Mutating a minibinder against a HEPN domain-containing protein

The target is a HEPN domain-containing protein from the TACK group.

Target sequence: MDTARTTRLIEEAENLLRVALEEFEKGVKEGSDEAIRDSAEKAWRAVAKAADALLLAKGFSEENIETHRQKRLALEELAAKDPEVARQGFKDRFMAREYTLHVRCFYDGEYTLSSLREELEKARQFVEDVKKATA

Starting binder sequence: SSPEERALFDAIIALLEAHGVDTSKYTDPESVDLDALADVADEIEAAGDKAAAKRLMRLRRELYPFPNR

Nothing here is measured: every structure and every effect on binding comes from a model that predicts structures.

Mutant 1 changes the binder by p.Glu45Tyr + p.Arg61Gln + p.Phe66Met, in its second and third helices. The starting design, which serves as the current lead, has no reliable placement on the target, so the old residues have no known partners. The mutant comes out behind in the prediction. Its placement is also uncertain, so contacts cannot explain the decline.

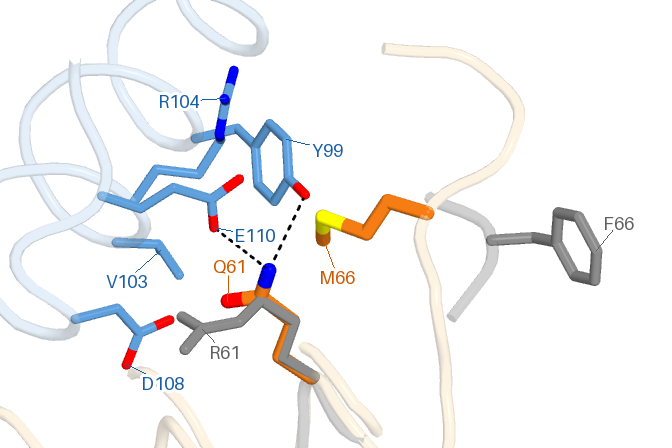
p.Arg61Gln and p.Phe66Met near target Tyr99, Val103, Arg104, Asp108 and Glu110, with the old binder overlaid on the new pose, old side chains gray, new ones orange and target residues blue. In every panel, a dashed line is a polar contact in that particular model; the text counts only contacts that most of the models share.

Mutant 2, p.Asp35Lys + p.Asp42Glu + p.Arg60Tyr, reverses one charge and lengthens an acid on helix 2, and puts an aromatic ring on helix 3. None of the original residues has an assignable contact. Predicted affinity decreases. The model again fails to settle on a binding mode, leaving the cause open.

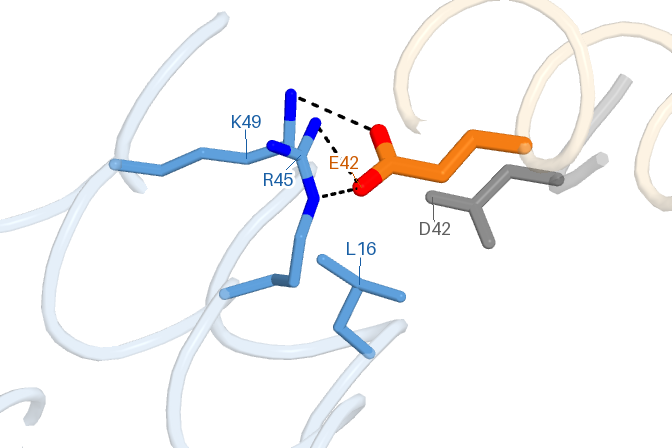
p.Asp42Glu with target Leu16, Arg45 and Lys49.

Mutant 3, p.Glu45Ser + p.Arg60Tyr, exchanges two charged residues of unknown role for a small polar one and an aromatic one. It ranks lower than the current lead and has no dependable pose. Tyr60 has now appeared in two unfavorable combinations, but never alone, so it cannot be singled out.

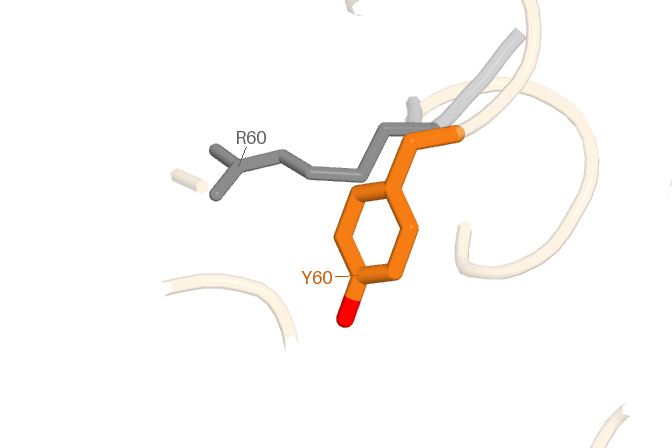
p.Arg60Tyr, with the old binder overlaid on the new pose and no target residue near enough to draw.

In mutant 4, p.Glu45Asp + p.Arg61Glu + p.Tyr64Trp shortens an acid on helix 2, and reverses a charge and enlarges a ring on helix 3. The old side chains have no established partners. The combination is predicted to destabilize the complex, and the geometry is too uncertain to say why.

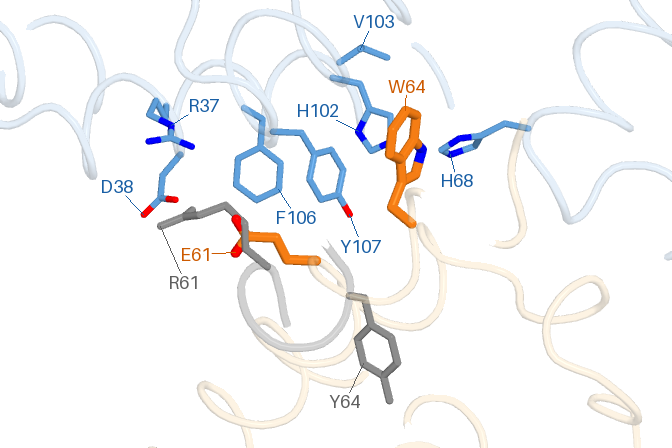
p.Arg61Glu and p.Tyr64Trp with target Arg37, Asp38, His68, His102, Val103, Phe106 and Tyr107.

Mutant 5, p.Arg60Gln + p.Arg69His, replaces an arginine on helix 3 and another in the terminal loop, neither with a defined contact. It is expected to be a weaker binder. Reducing the positive charge in this way yields no trustworthy interface to interpret.

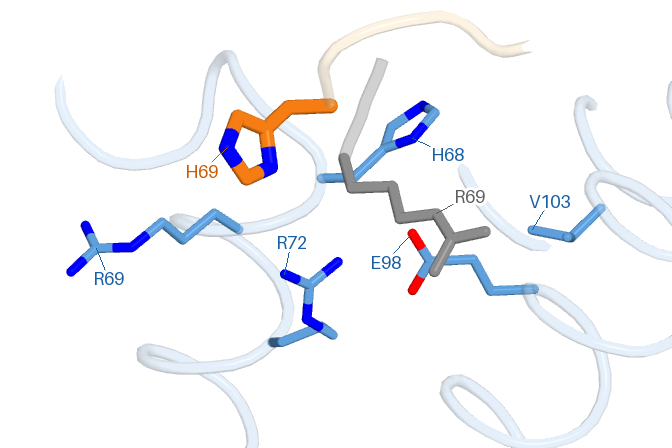
p.Arg69His with target His68, Arg69, Arg72, Glu98 and Val103.

Mutant 6, p.Arg58Glu + p.Arg60Lys, reverses one charge on helix 3 and conserves another, again where contacts are unknown. Predicted affinity is essentially unchanged, and the current lead stays. With both designs poorly placed, the tie says little about what either position needs.

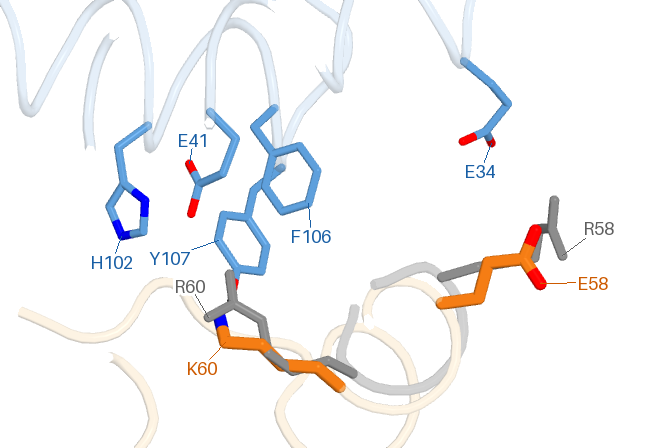
p.Arg60Lys and p.Arg58Glu with target Glu34, Glu41, His102, Phe106 and Tyr107.

Mutant 7 carries p.Lys54Ile + p.Pro67Lys + p.Arg69Ser, the first two on helix 3 and the third in the terminal loop. What the old residues touch is undetermined. This set ranks lower. Its binding mode is also unresolved and offers no structural explanation.

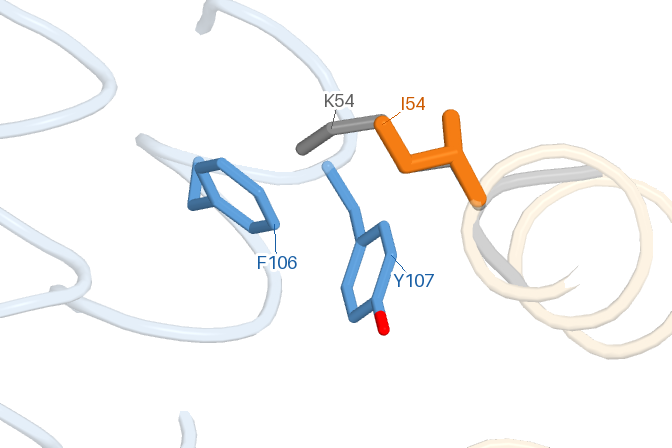
p.Lys54Ile near target Phe106 and Tyr107, with the old binder overlaid on the new pose.

Mutant 8, p.Asp39Glu + p.Arg60His, extends an acid on helix 2 by one carbon and puts an imidazole ring on helix 3. Neither old residue can be paired with any part of the target. The mutant falls behind in the prediction, and neither new side chain has a contact that can be trusted.

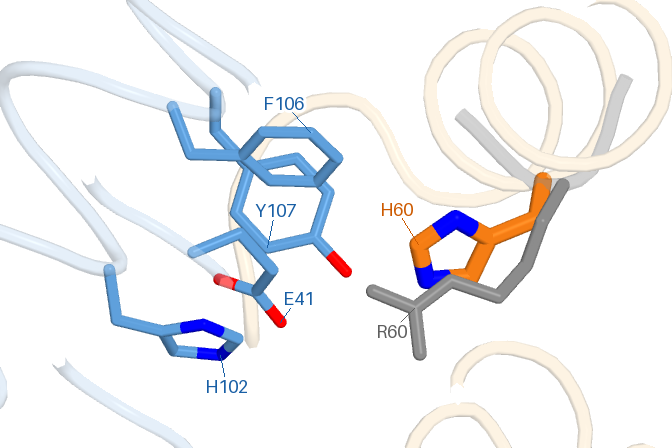
p.Arg60His with target Glu41, His102, Phe106 and Tyr107.

Mutant 9, p.Asp39Glu + p.Arg60Met, pairs the same longer acid with a flexible, nonpolar side chain, replacing the same two unplaced residues. Predicted affinity increases sharply, and the mutant becomes the current lead with both mutations carried forward. The binder now has a defined pose, in which Glu39 lies against target Arg45 and Met60 rests on target Phe106.

Mutants 8 and 9 differ only at position 60, so methionine is clearly preferred to histidine there when Glu39 is present. It can probably mold itself to the phenyl ring without bringing a polar group into the contact. That fits the lack of progress with arginine, lysine, glutamine and tyrosine, although those come with different companion residues. How much p.Asp39Glu adds is not isolated.

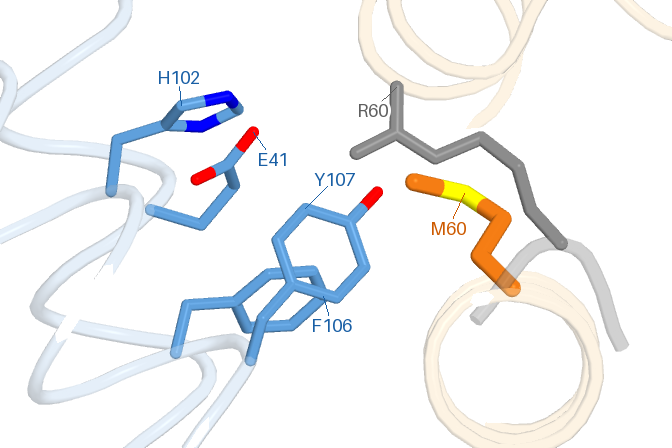
p.Arg60Met with target Glu41, His102, Phe106 and Tyr107.

Mutant 10 is p.Asp42Trp alone. In the current lead, Asp42 on binder helix 2 touches target Leu16 and forms a salt bridge with target Arg45. The mutation is predicted to stabilize the complex and is kept in the new lead. Trp42 gives up the salt bridge but spreads over target Leu16, Val19 and Lys42. The large indole ring likely covers this nonpolar patch, including the hydrocarbon part of the lysine, better than an acid can. Burying that surface appears to be worth more than the lost ion pair.

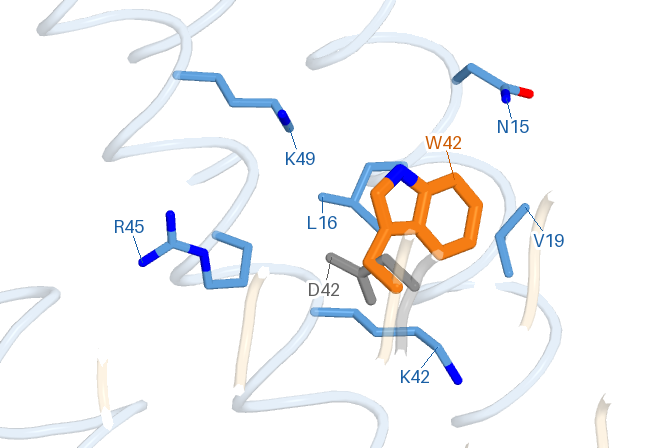
p.Asp42Trp with target Asn15, Leu16, Val19, Lys42, Arg45 and Lys49.

Mutant 11, p.Lys54His + p.Arg61Asn, alters two basic residues on binder helix 3. Lys54 forms salt bridges with target Glu23, Glu34 and Asp38. Arg61 also pairs with Glu34 and Asp38 and leans on target Phe106 and Tyr107, though it sits close to the like charge of target Arg37. The mutant comes out far behind in the prediction, and the model can no longer place it reliably. Shorter, largely neutral side chains probably leave the target's acidic cluster without partners, but the loss cannot be divided between the two mutations.

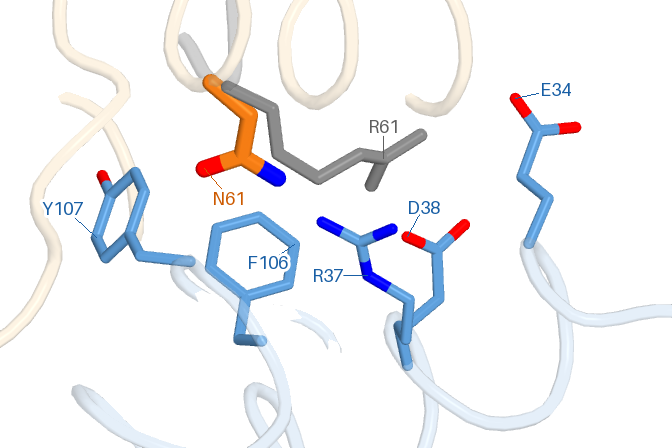
p.Arg61Asn near target Glu34, Arg37, Asp38, Phe106 and Tyr107, with the mutant overlaid on the earlier design's pose.

Mutant 12 makes the single change p.Glu39Thr on binder helix 2, where the glutamate forms salt bridges with target Arg45 and Lys49 in the current lead. It is expected to be a much weaker binder. Thr39 only grazes Arg45, and the salt bridges are gone. This position seems to need a negative charge with enough reach to meet the basic pair, and threonine offers neither charge nor length. Its branched side chain is also less comfortable in a helix.

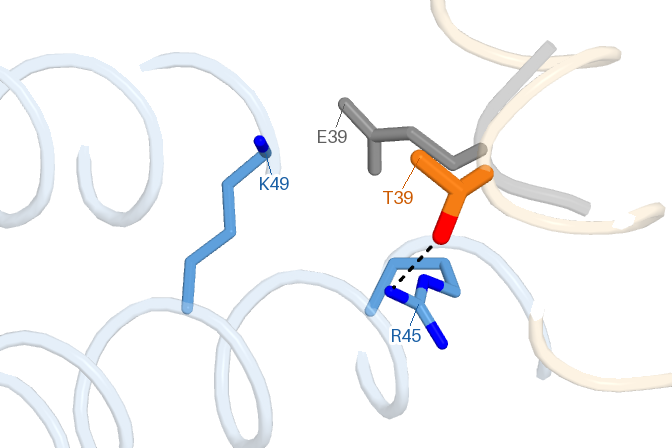
p.Glu39Thr with target Arg45 and Lys49.

Mutant 13 is p.Leu34Phe + p.Arg61Ile. Leu34, on binder helix 2, just brushes target Tyr107, while Arg61 links the acids Glu34 and Asp38 with the rings of Phe106 and Tyr107 on the target. Predicted affinity drops steeply, and the pose becomes uncertain. Isoleucine is nonpolar enough for the rings but cannot pair with the acids, which plausibly accounts for the drop. Every replacement of Arg61 so far accompanies a decline, though always alongside other mutations, and the bulkier Phe34 could contribute here.

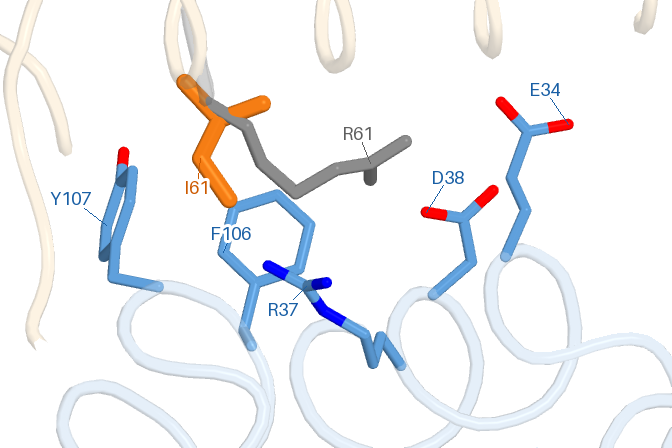
p.Arg61Ile near target Glu34, Arg37, Asp38, Phe106 and Tyr107, with the mutant overlaid on the earlier design's pose.

Mutant 14, p.Glu45Gly + p.Arg58Leu, changes a charged residue on each interface helix. Binder Glu45 forms a salt bridge with target Lys42, and binder Arg58 with target Glu34. The mutant ranks far lower and has no well-defined binding mode. Neither replacement can make an ion pair, and glycine may also loosen helix 2. Any of these effects could be responsible.

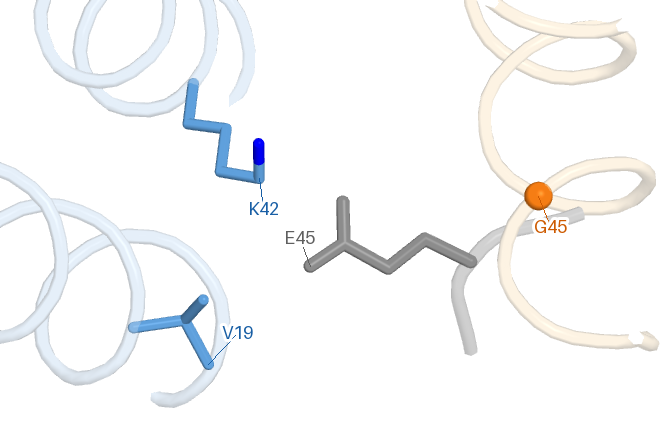
p.Glu45Gly with target Val19 and Lys42.

Mutant 15 combines p.Ala38Ser + p.Arg55Glu + p.Pro67Lys. Ala38 on binder helix 2 makes only glancing contact with target Glu41 and Arg45, while Arg55 and Pro67 on helix 3 have no persistent contact with the target. The mutant comes out ahead in the prediction and takes over as the current lead with all three mutations.

Ser38 now hydrogen bonds to Glu41 and Arg45, whereas Glu55 and Lys67 still have no stable partner on the target. Elsewhere, binder Glu39 gains packing against Arg45, and binder Arg58 loses its salt bridge to Glu34, which suggests that this bridge is dispensable. A small hydroxyl that can both donate and accept hydrogen bonds suits a spot between an acid and a base. Ser38 is therefore a plausible source of the gain, but it is not tested alone, and the other two mutations could act through overall charge or the binder's fold.

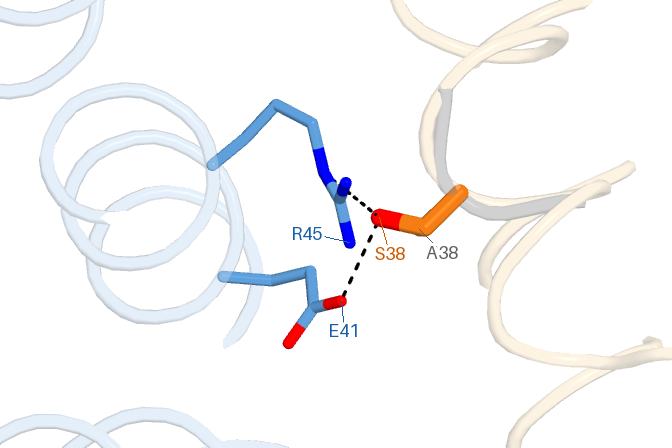
p.Ala38Ser with target Glu41 and Arg45.

Mutant 16, p.Asp35Asn + p.Glu45Leu, neutralizes two acids on binder helix 2. Asp35 sits against target His68 and hydrogen bonds to it, and Glu45 pairs with target Lys42. The change is predicted to destabilize the complex strongly. Asn35 keeps the His68 contacts and adds a backbone hydrogen bond with target Arg45, while Leu45 lies against Lys42 with no salt bridge. The likely cost is the loss of negative charge opposite a basic stretch of the target. That agrees with the declines seen with tyrosine, serine and glycine at position 45, and the decline with aspartate hints that length may matter too. None of these mutants isolates the position, however, and the charge on Asp35 may count as well.

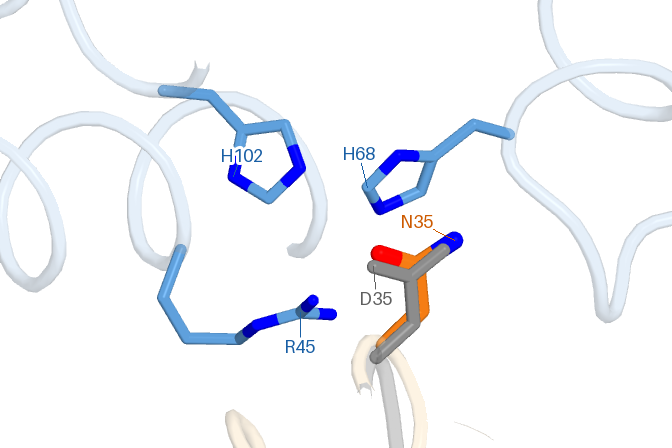
p.Asp35Asn with target Arg45, His68 and His102.

The best design overall is mutant 15, which carries p.Ala38Ser + p.Asp39Glu + p.Asp42Trp + p.Arg55Glu + p.Arg60Met + p.Pro67Lys. It ranks far higher than the starting design, and its interface is predicted with confidence.

Final binder sequence: SSPEERALFDAIIALLEAHGVDTSKYTDPESVDLDALSEVAWEIEAAGDKAAAKELMRLMRELYPFKNR

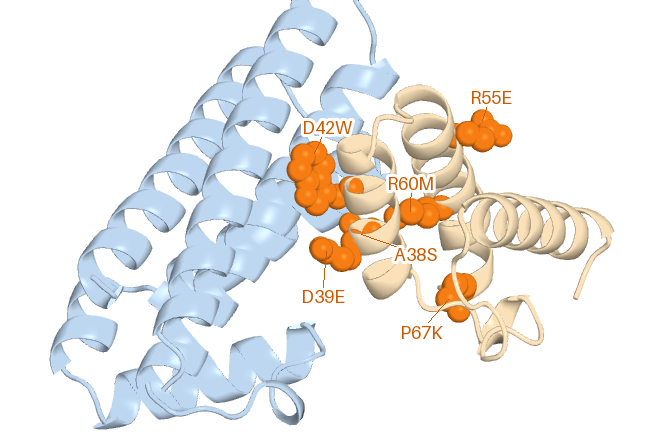
The whole final complex, with the target pale blue, the binder pale orange and the side chains that differ from the start shown as orange spheres.

For this target, the predictions favor two binder helices that present opposite charges, each with nonpolar contacts alongside. On helix 2 they favor long acids at positions 39 and 45, with Glu39 facing target Arg45 and Lys49, and Glu45 facing target Lys42. A large aromatic at position 42 covers target Leu16 and Val19. The same helix presents Ser38 to target Glu41 and Arg45, Asp35 to target His68, and Leu34 to target Tyr107.

On helix 3 they favor long basic side chains, with Lys54 reaching target Glu34, and Arg61 reaching target Glu34 and Asp38 while lying against Phe106 and Tyr107. A flexible nonpolar residue at position 60 suits target Phe106. Binder Met57 fits against target Asp38, Glu41 and Phe106, and binder Tyr64 against Tyr107, although Met57 is never varied and Tyr64 only in a mutant without a reliable pose.

The predictions argue against a short neutral residue at position 39 and against histidine in place of methionine at position 60. With less certainty about the individual positions, they also disfavor stripping charge from 35, 45, 54 or 61. The one isolated trade of a salt bridge for nonpolar contact that raises predicted affinity is at position 42, where the target has a hydrophobic patch to cover.